A tryptophan sits among the aromatic and aliphatic side chains that form a greasy hollow on our target, a peptidyl-prolyl cis-trans isomerase. Enzymes of this family speed up rotation about the peptide bond that precedes a proline. Here we edit a nanobody aimed at that hollow and the surface around it. Every structure is a prediction, and every effect on binding is computed from the modelled interface rather than measured.

The target sequence: MSDTQKSKPEIEAPQGPAPEALEIVDIVEGDGAEATEGATVDVHYLGVDYDSGEEFDSSWSRGQSIQFPLRGLIQGWQDGIPGMKVGGRRQLTIPPQLAYGPAGTGHPLGGKTLIFVIDLLDVK

The starting nanobody: QLQLVESGGGLVQAGGSLRLSCTASGSTLLMGWFRQGPGKEREFVAVIMWKTGKTYYVDSVKGRFTISRDNAKNTLYLQMNSLKSEDTAVYYCAAVIGPRRNKKYWGKGTRVTVSS

Positions are counted straight along each chain, without an antibody numbering scheme. In the starting model, the binder's P99 rests against target F68, L73, I74 and W77 and makes a backbone hydrogen bond with I74. Its neighbours add backbone hydrogen bonds to target Y100 and G72. Elsewhere, binder L29, L30 and M49 together cover target F56, D57, P108 and L109, while binder K51 and T52 lie along the stretch from target E54 to D57. Each round edits the parent sequence, meaning the best design so far.

Round 1 changes M to Q at position 49 and P to W at position 99. The predicted effect is strongly negative, and the model finds no reliable pose. In the parent, M49 lies on target F56, P108 and L109, and P99 sits in the hollow. A polar amide may suit the first surface poorly, and tryptophan may be too large for the second, but the two effects cannot be separated.

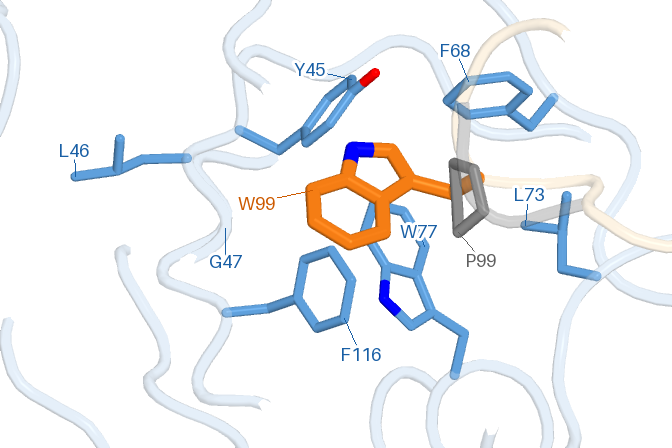
P to W at position 99, laid onto the parent's pose, with the old side chain gray, the new one orange, and target residues including Y45, F68 and W77 blue. The close-ups each come from a single predicted structure, whose polar contacts are dashed; the text follows the consensus of the predictions, so the two can differ.

Round 2 pairs L to R at position 29 with K to E at position 54, and is expected to hurt badly. No convincing complex forms. L29 had been resting on target F56, D57 and L109, a largely nonpolar setting for an arginine. The other substitution removes a positive charge near target K112, which sounds useful, but any benefit is invisible in this pair.

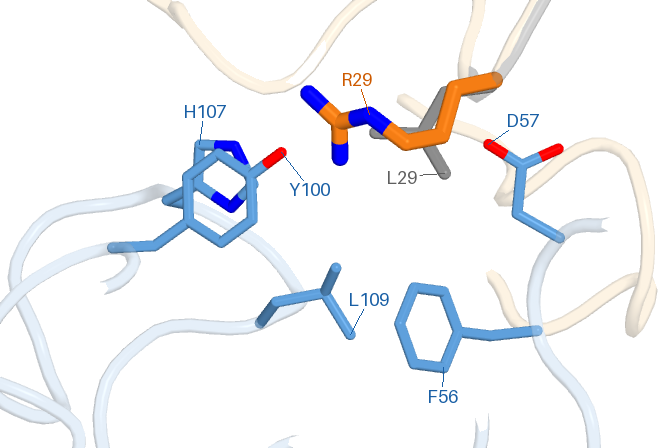
L to R at position 29, overlaid on the parent's pose beside target F56, D57 and L109.

Round 3 makes one substitution, K to L at position 51, and the predicted effect is positive. The lysine had a salt bridge with target E55, but also sat near the like charge of target K8. Leucine gives up both and keeps the packing against target E55, F56 and D57. That suggests the packing is worth more here than the charge. The L51 design becomes the parent sequence.

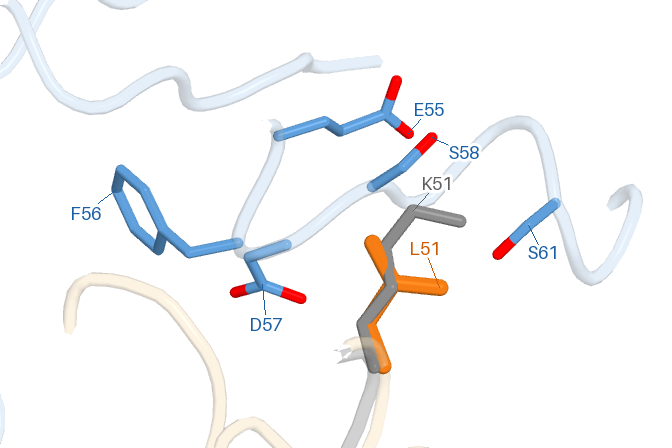
K to L at position 51, alongside target E55, F56 and D57.

In round 4, S to E at position 27 comes with T to R at position 52. This design is far less likely to bind, by the model, which cannot place it with confidence. S27 had a hydrogen bond to target R62, and T52 leaned on target E54 and F56. On paper each new residue faces an opposite charge, but both are longer than the residues they replace and may simply not fit.

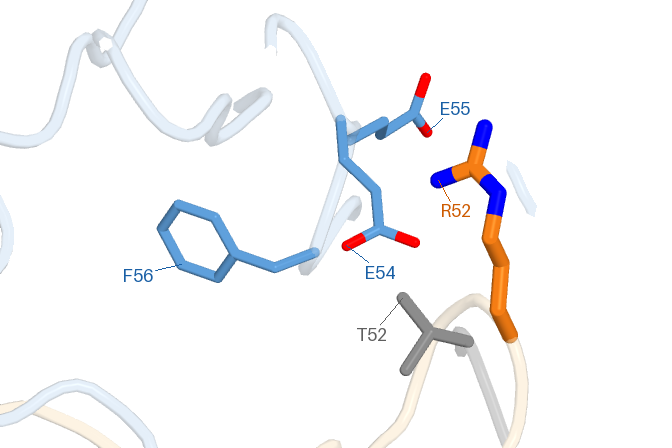
T to R at position 52, placed on the parent's pose near target E54, E55 and F56.

Round 5 tries T to G at position 52 and I to L at position 97. The predicted effect is large and negative, leaving the pose uncertain. Glycine deletes the side chain that touched target E54 and F56 and tends to loosen a loop. Leucine moves the branch point of a residue that met target F68 in the starting model. Either could be responsible.

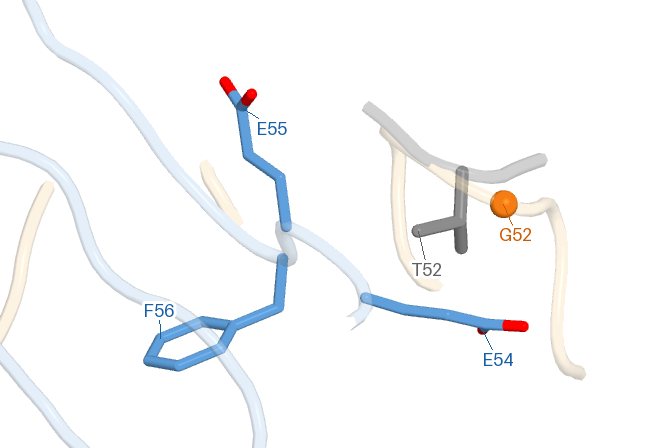
T to G at position 52, with target E54, E55 and F56.

Round 6 changes R to L at position 100, and the predicted effect is about neutral. In the current parent the arginine lies against target F68, and leucine reaches both F68 and L73. Meanwhile binder P99 trades its contact with target F68 for one with I66. The packing seems rearranged without being improved, and the parent keeps R100.

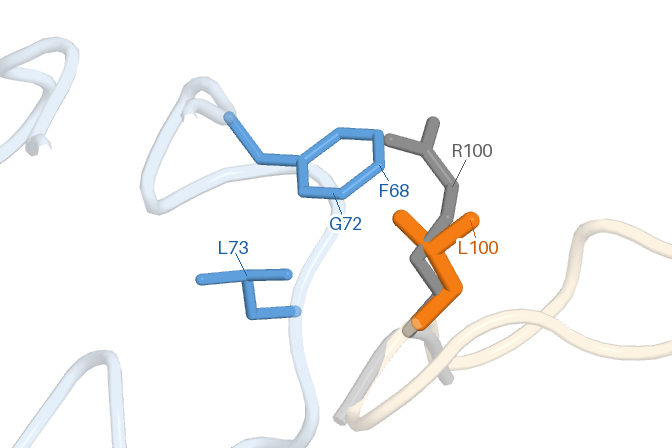
R to L at position 100, next to target F68, G72 and L73.

Round 7 combines L to T at position 30 with R to W at position 101. Together they are expected to hurt a great deal, and no dependable pose emerges. L30 had covered target P108, while R101 lay on target I74 and shared a backbone hydrogen bond with G72. Threonine offers less nonpolar surface, and a rigid indole could push that backbone out of line.

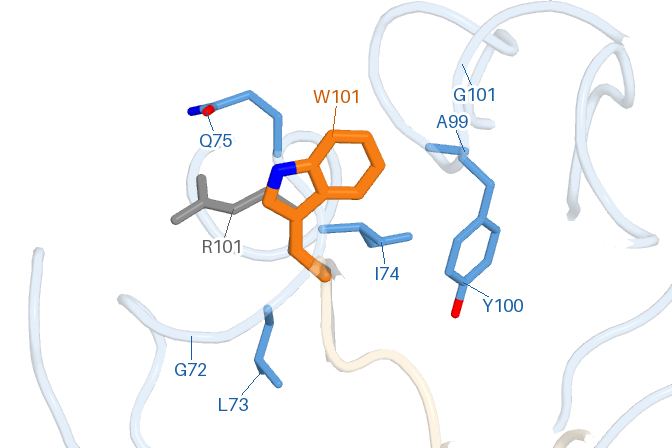
R to W at position 101, near target G72, I74 and Q75.

Round 8 brings M to V at position 49 and P to F at position 99. By the model, binding is much less likely, with no settled pose. The parent's M49 touches target P108 and L109, and its P99 is surrounded by target Y45, F68, L73, I74 and W77. Phenylalanine is greasy enough for that company, but lacks proline's compact shape and restrained backbone, which may be the trouble.

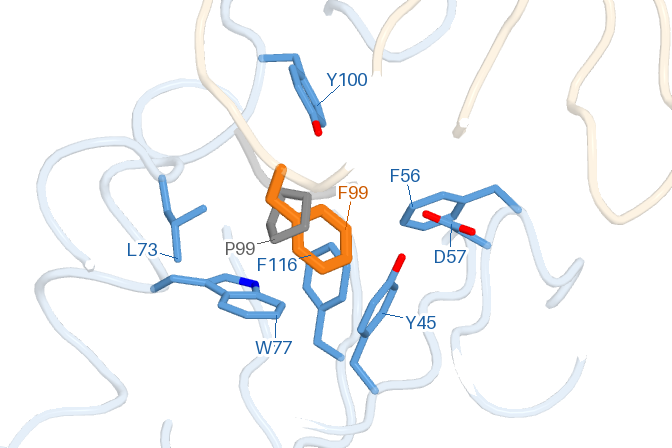
P to F at position 99, among target Y45, L73, W77 and F116.

Round 9 again takes M to V at position 49, now with V to E at position 96. The pair is expected to help. Valine at 49 only grazes target F56 and P108, but position 96, which had no steady contact, now forms a hydrogen bond to target H107. Binder L30 also gains contact with H107, and binder R101 with target L73. The new bond is a plausible cause, though this round cannot isolate it. Both substitutions enter the parent sequence, and the tolerance of V49 casts suspicion on F99 in round 8.

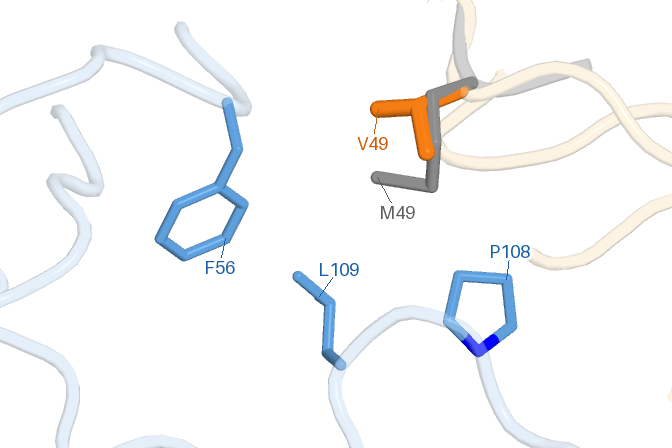
M to V at position 49, facing target F56, P108 and L109.

Round 10 changes only P to K at position 99, with a strongly negative predicted effect. The model loses confidence in the complex, and this time a single substitution is responsible. Proline had filled the hollow by target W77 while bonding to the backbone of I74. Lysine probably costs the loop its shape as well as bringing a charge to a nonpolar site.

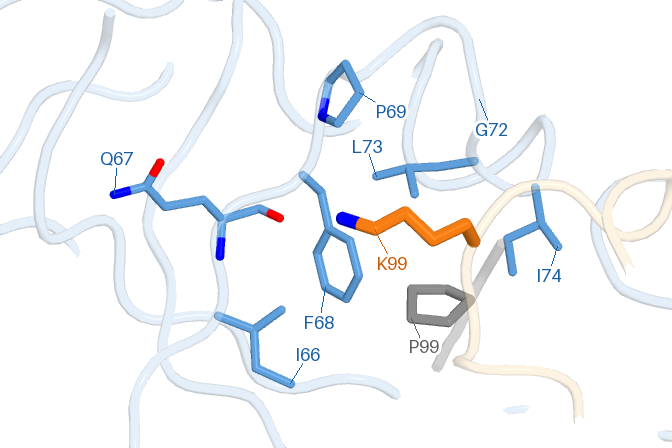
P to K at position 99, superimposed on the parent's pose by target F68, L73 and I74.

Round 11 tests S to E at position 27 with L to F at position 51, and is expected to hurt substantially. E27 still touches target R62 but lacks serine's hydrogen bond, and no salt bridge replaces it. F51 meets the same target residues as leucine did, E55, F56 and D57, while binder R101 loses contact with target L73. The missing bond or the bulkier ring could account for the drop.

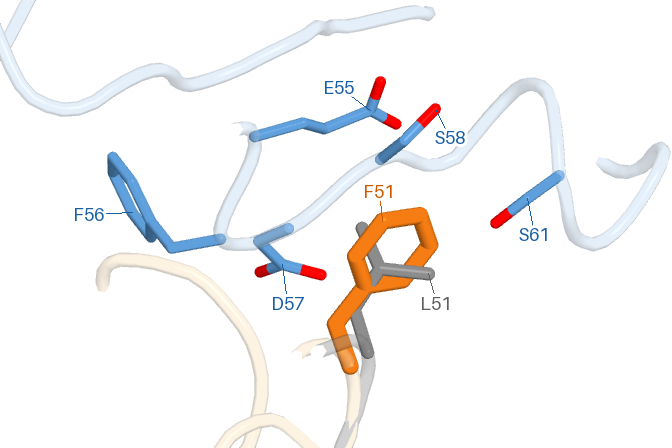
L to F at position 51, beside target E55, F56 and D57.

Round 12 puts L to N at position 51 together with G to K at position 98. The variant is far less likely to bind, by the model, and has no trustworthy pose. Asparagine puts a polar group where leucine lay along target E55 to D57. G98 had a backbone hydrogen bond to target Y100, and adding a long side chain there may crowd or reshape the loop.

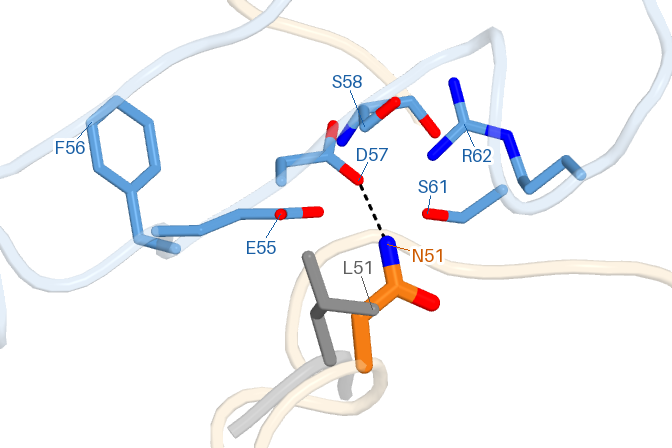
L to N at position 51, with target E55, F56, D57 and S58.

In round 13 the substitutions are E to K at position 96 and K to R at position 103. Their predicted effect is sharply negative. Yet K96 still forms a hydrogen bond to target H107, and position 103 has no lasting target contact before or after. The charge reversal is a reasonable suspect, but the contacts do not explain the result.

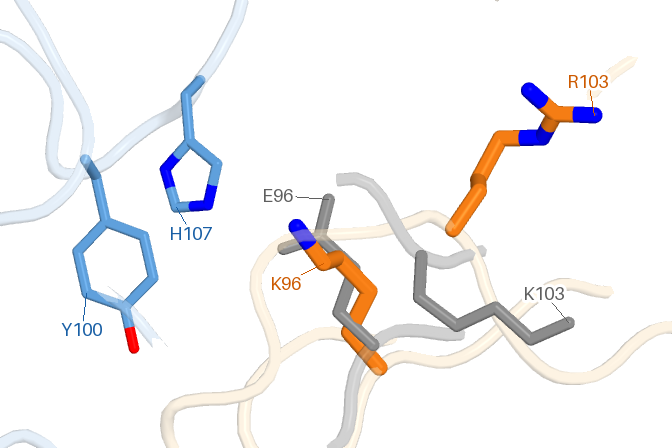
E to K at position 96 and K to R at position 103, with target Y100 and H107.

Round 14 swaps V to T at position 49, which is expected to hurt. Valine brushed target F56 and P108, whereas threonine brushes only P108. The two side chains are nearly the same size, so the likely cost is exchanging a methyl for a hydroxyl beside a nonpolar patch. The parent keeps V49.

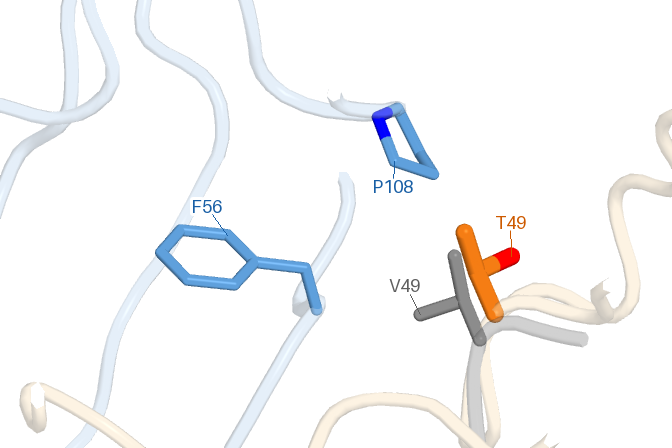
V to T at position 49, near target F56 and P108.

Round 15 makes L to I at position 29 and L to V at position 51. The predicted effect is heavily negative, and the model cannot settle on a complex. The leucines had both lain on target F56 and D57, with L29 also reaching L109 and L51 reaching E55. Their replacements remain hydrophobic but branch closer to the backbone, so shape and reach appear to matter at one or both positions.

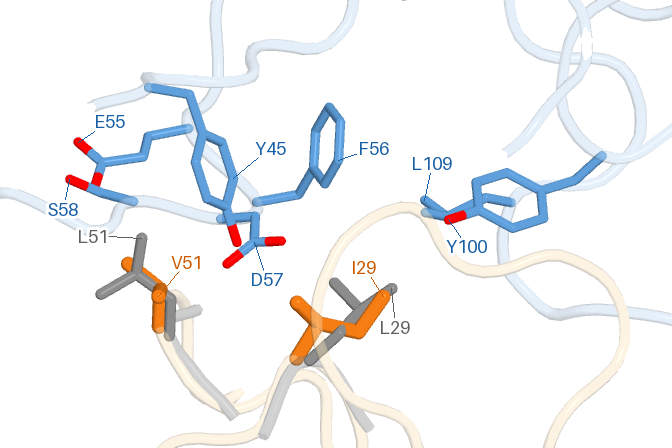
L to V at position 51 and L to I at position 29, around target F56, D57 and L109.

Round 16 joins S to M at position 27 with P to N at position 99. Binding becomes much less likely, by the model, and the pose is unresolved. Methionine has no hydroxyl to reproduce serine's bond to target R62. Asparagine is fairly small, but it is polar and has no ring to lay against target Y45, F68 and W77. Both losses may contribute.

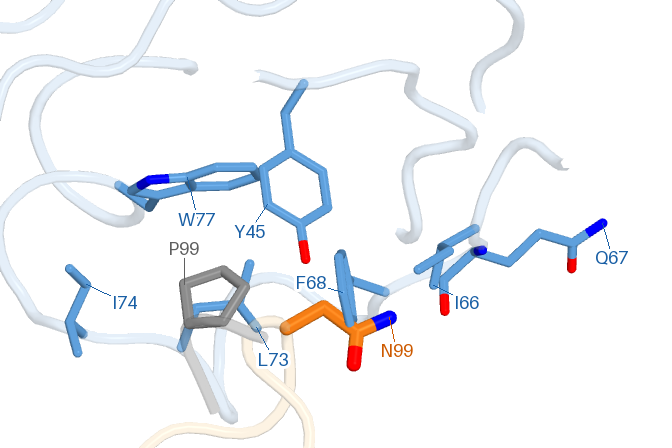
P to N at position 99, set onto the parent's pose among target Y45, F68, I74 and W77.

Round 17 changes V to M at position 49 and R to L at position 100, and the design is more likely to bind, by the model. Methionine restores packing on target P108 and L109. Leucine touches target G72 and L73 as well as the F68 that arginine met. Binder L29 gains target Y100, while binder L30 loses target H107. Since L100 was neutral in round 6, methionine may supply much of the gain, although the parent has changed since then. Both substitutions are carried forward.

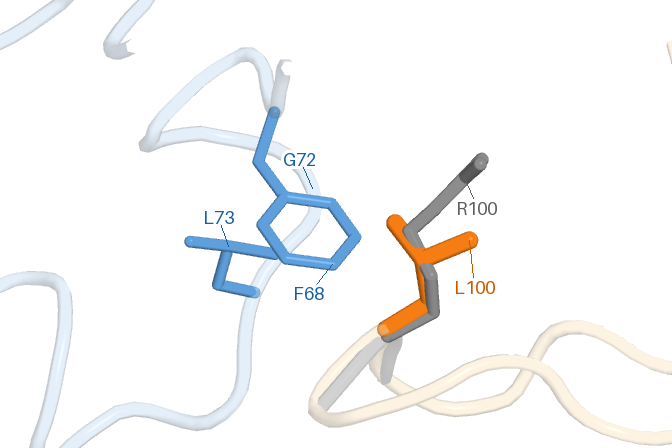
R to L at position 100, shown with target F68, G72 and L73.

Round 18 tries L to E at position 51 and P to L at position 99. They are expected to hurt severely, and no credible pose remains. Glutamate brings a negative charge to where leucine lay against the acidic target E55 and D57, inviting repulsion. Leucine at 99 keeps the hydrophobic character but removes the ring that met target Y45, F68, I74 and W77.

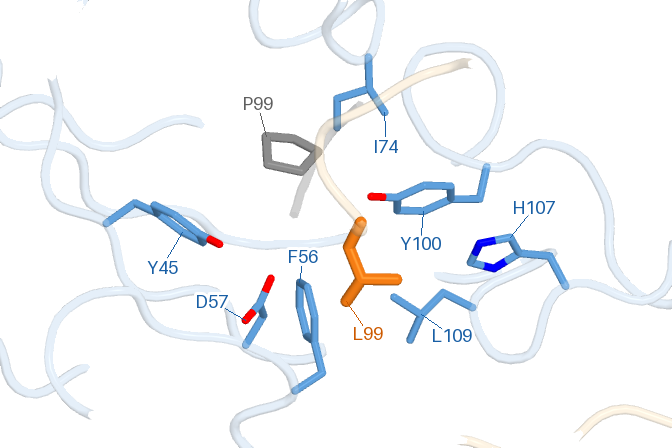
P to L at position 99, with target Y45, F56, I74 and Y100.

The best design overall comes from round 17: QLQLVESGGGLVQAGGSLRLSCTASGSTLLMGWFRQGPGKEREFVAVIMWLTGKTYYVDSVKGRFTISRDNAKNTLYLQMNSLKSEDTAVYYCAAEIGPLRNKKYWGKGTRVTVSS

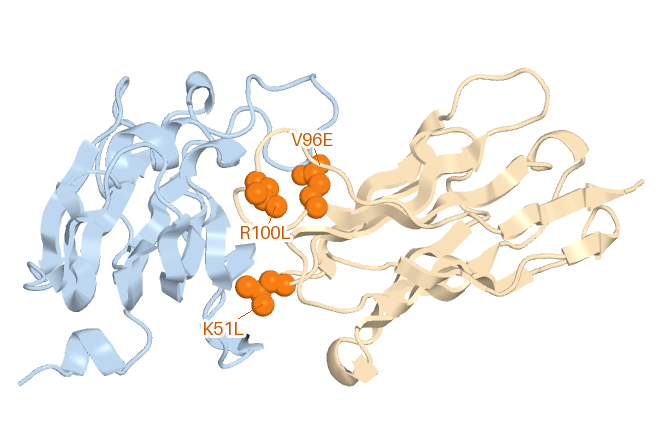
The whole final complex, with the target pale blue, the binder pale orange, and side chains that differ from the start as orange spheres.

This design is far more likely to bind than the starting nanobody, by the model, and its predicted interface is confident. Its net substitutions are K to L at position 51, V to E at position 96 and R to L at position 100. Only E96 separates it from the neutral variant of round 6, which supports a predicted benefit from that glutamate.

For this target, the predictions favor a proline at binder position 99, seated by target W77 and flanked by backbone hydrogen bonds from G98 to target Y100 and from R101 to target G72. Every design without that proline fares far worse, although only lysine is tested alone. Position 100 is more forgiving, accepting arginine or leucine against target F68.

Around target F56, P108 and L109, the predictions favor nonpolar side chains with some reach: leucines at binder positions 29, 30 and 51, and methionine at 49, where valine is tolerated. The preferred polar contacts are binder E96 with target H107 and binder S27 with target R62, while binder T52 and K54 meet target E54 through packing and a salt bridge, respectively. With the caution that much of the evidence comes from paired substitutions, the models argue against replacing P99, putting polar residues at 49 or 51, reshaping the leucines at 29 and 51, or adding a long charged side chain merely because an opposite charge lies nearby.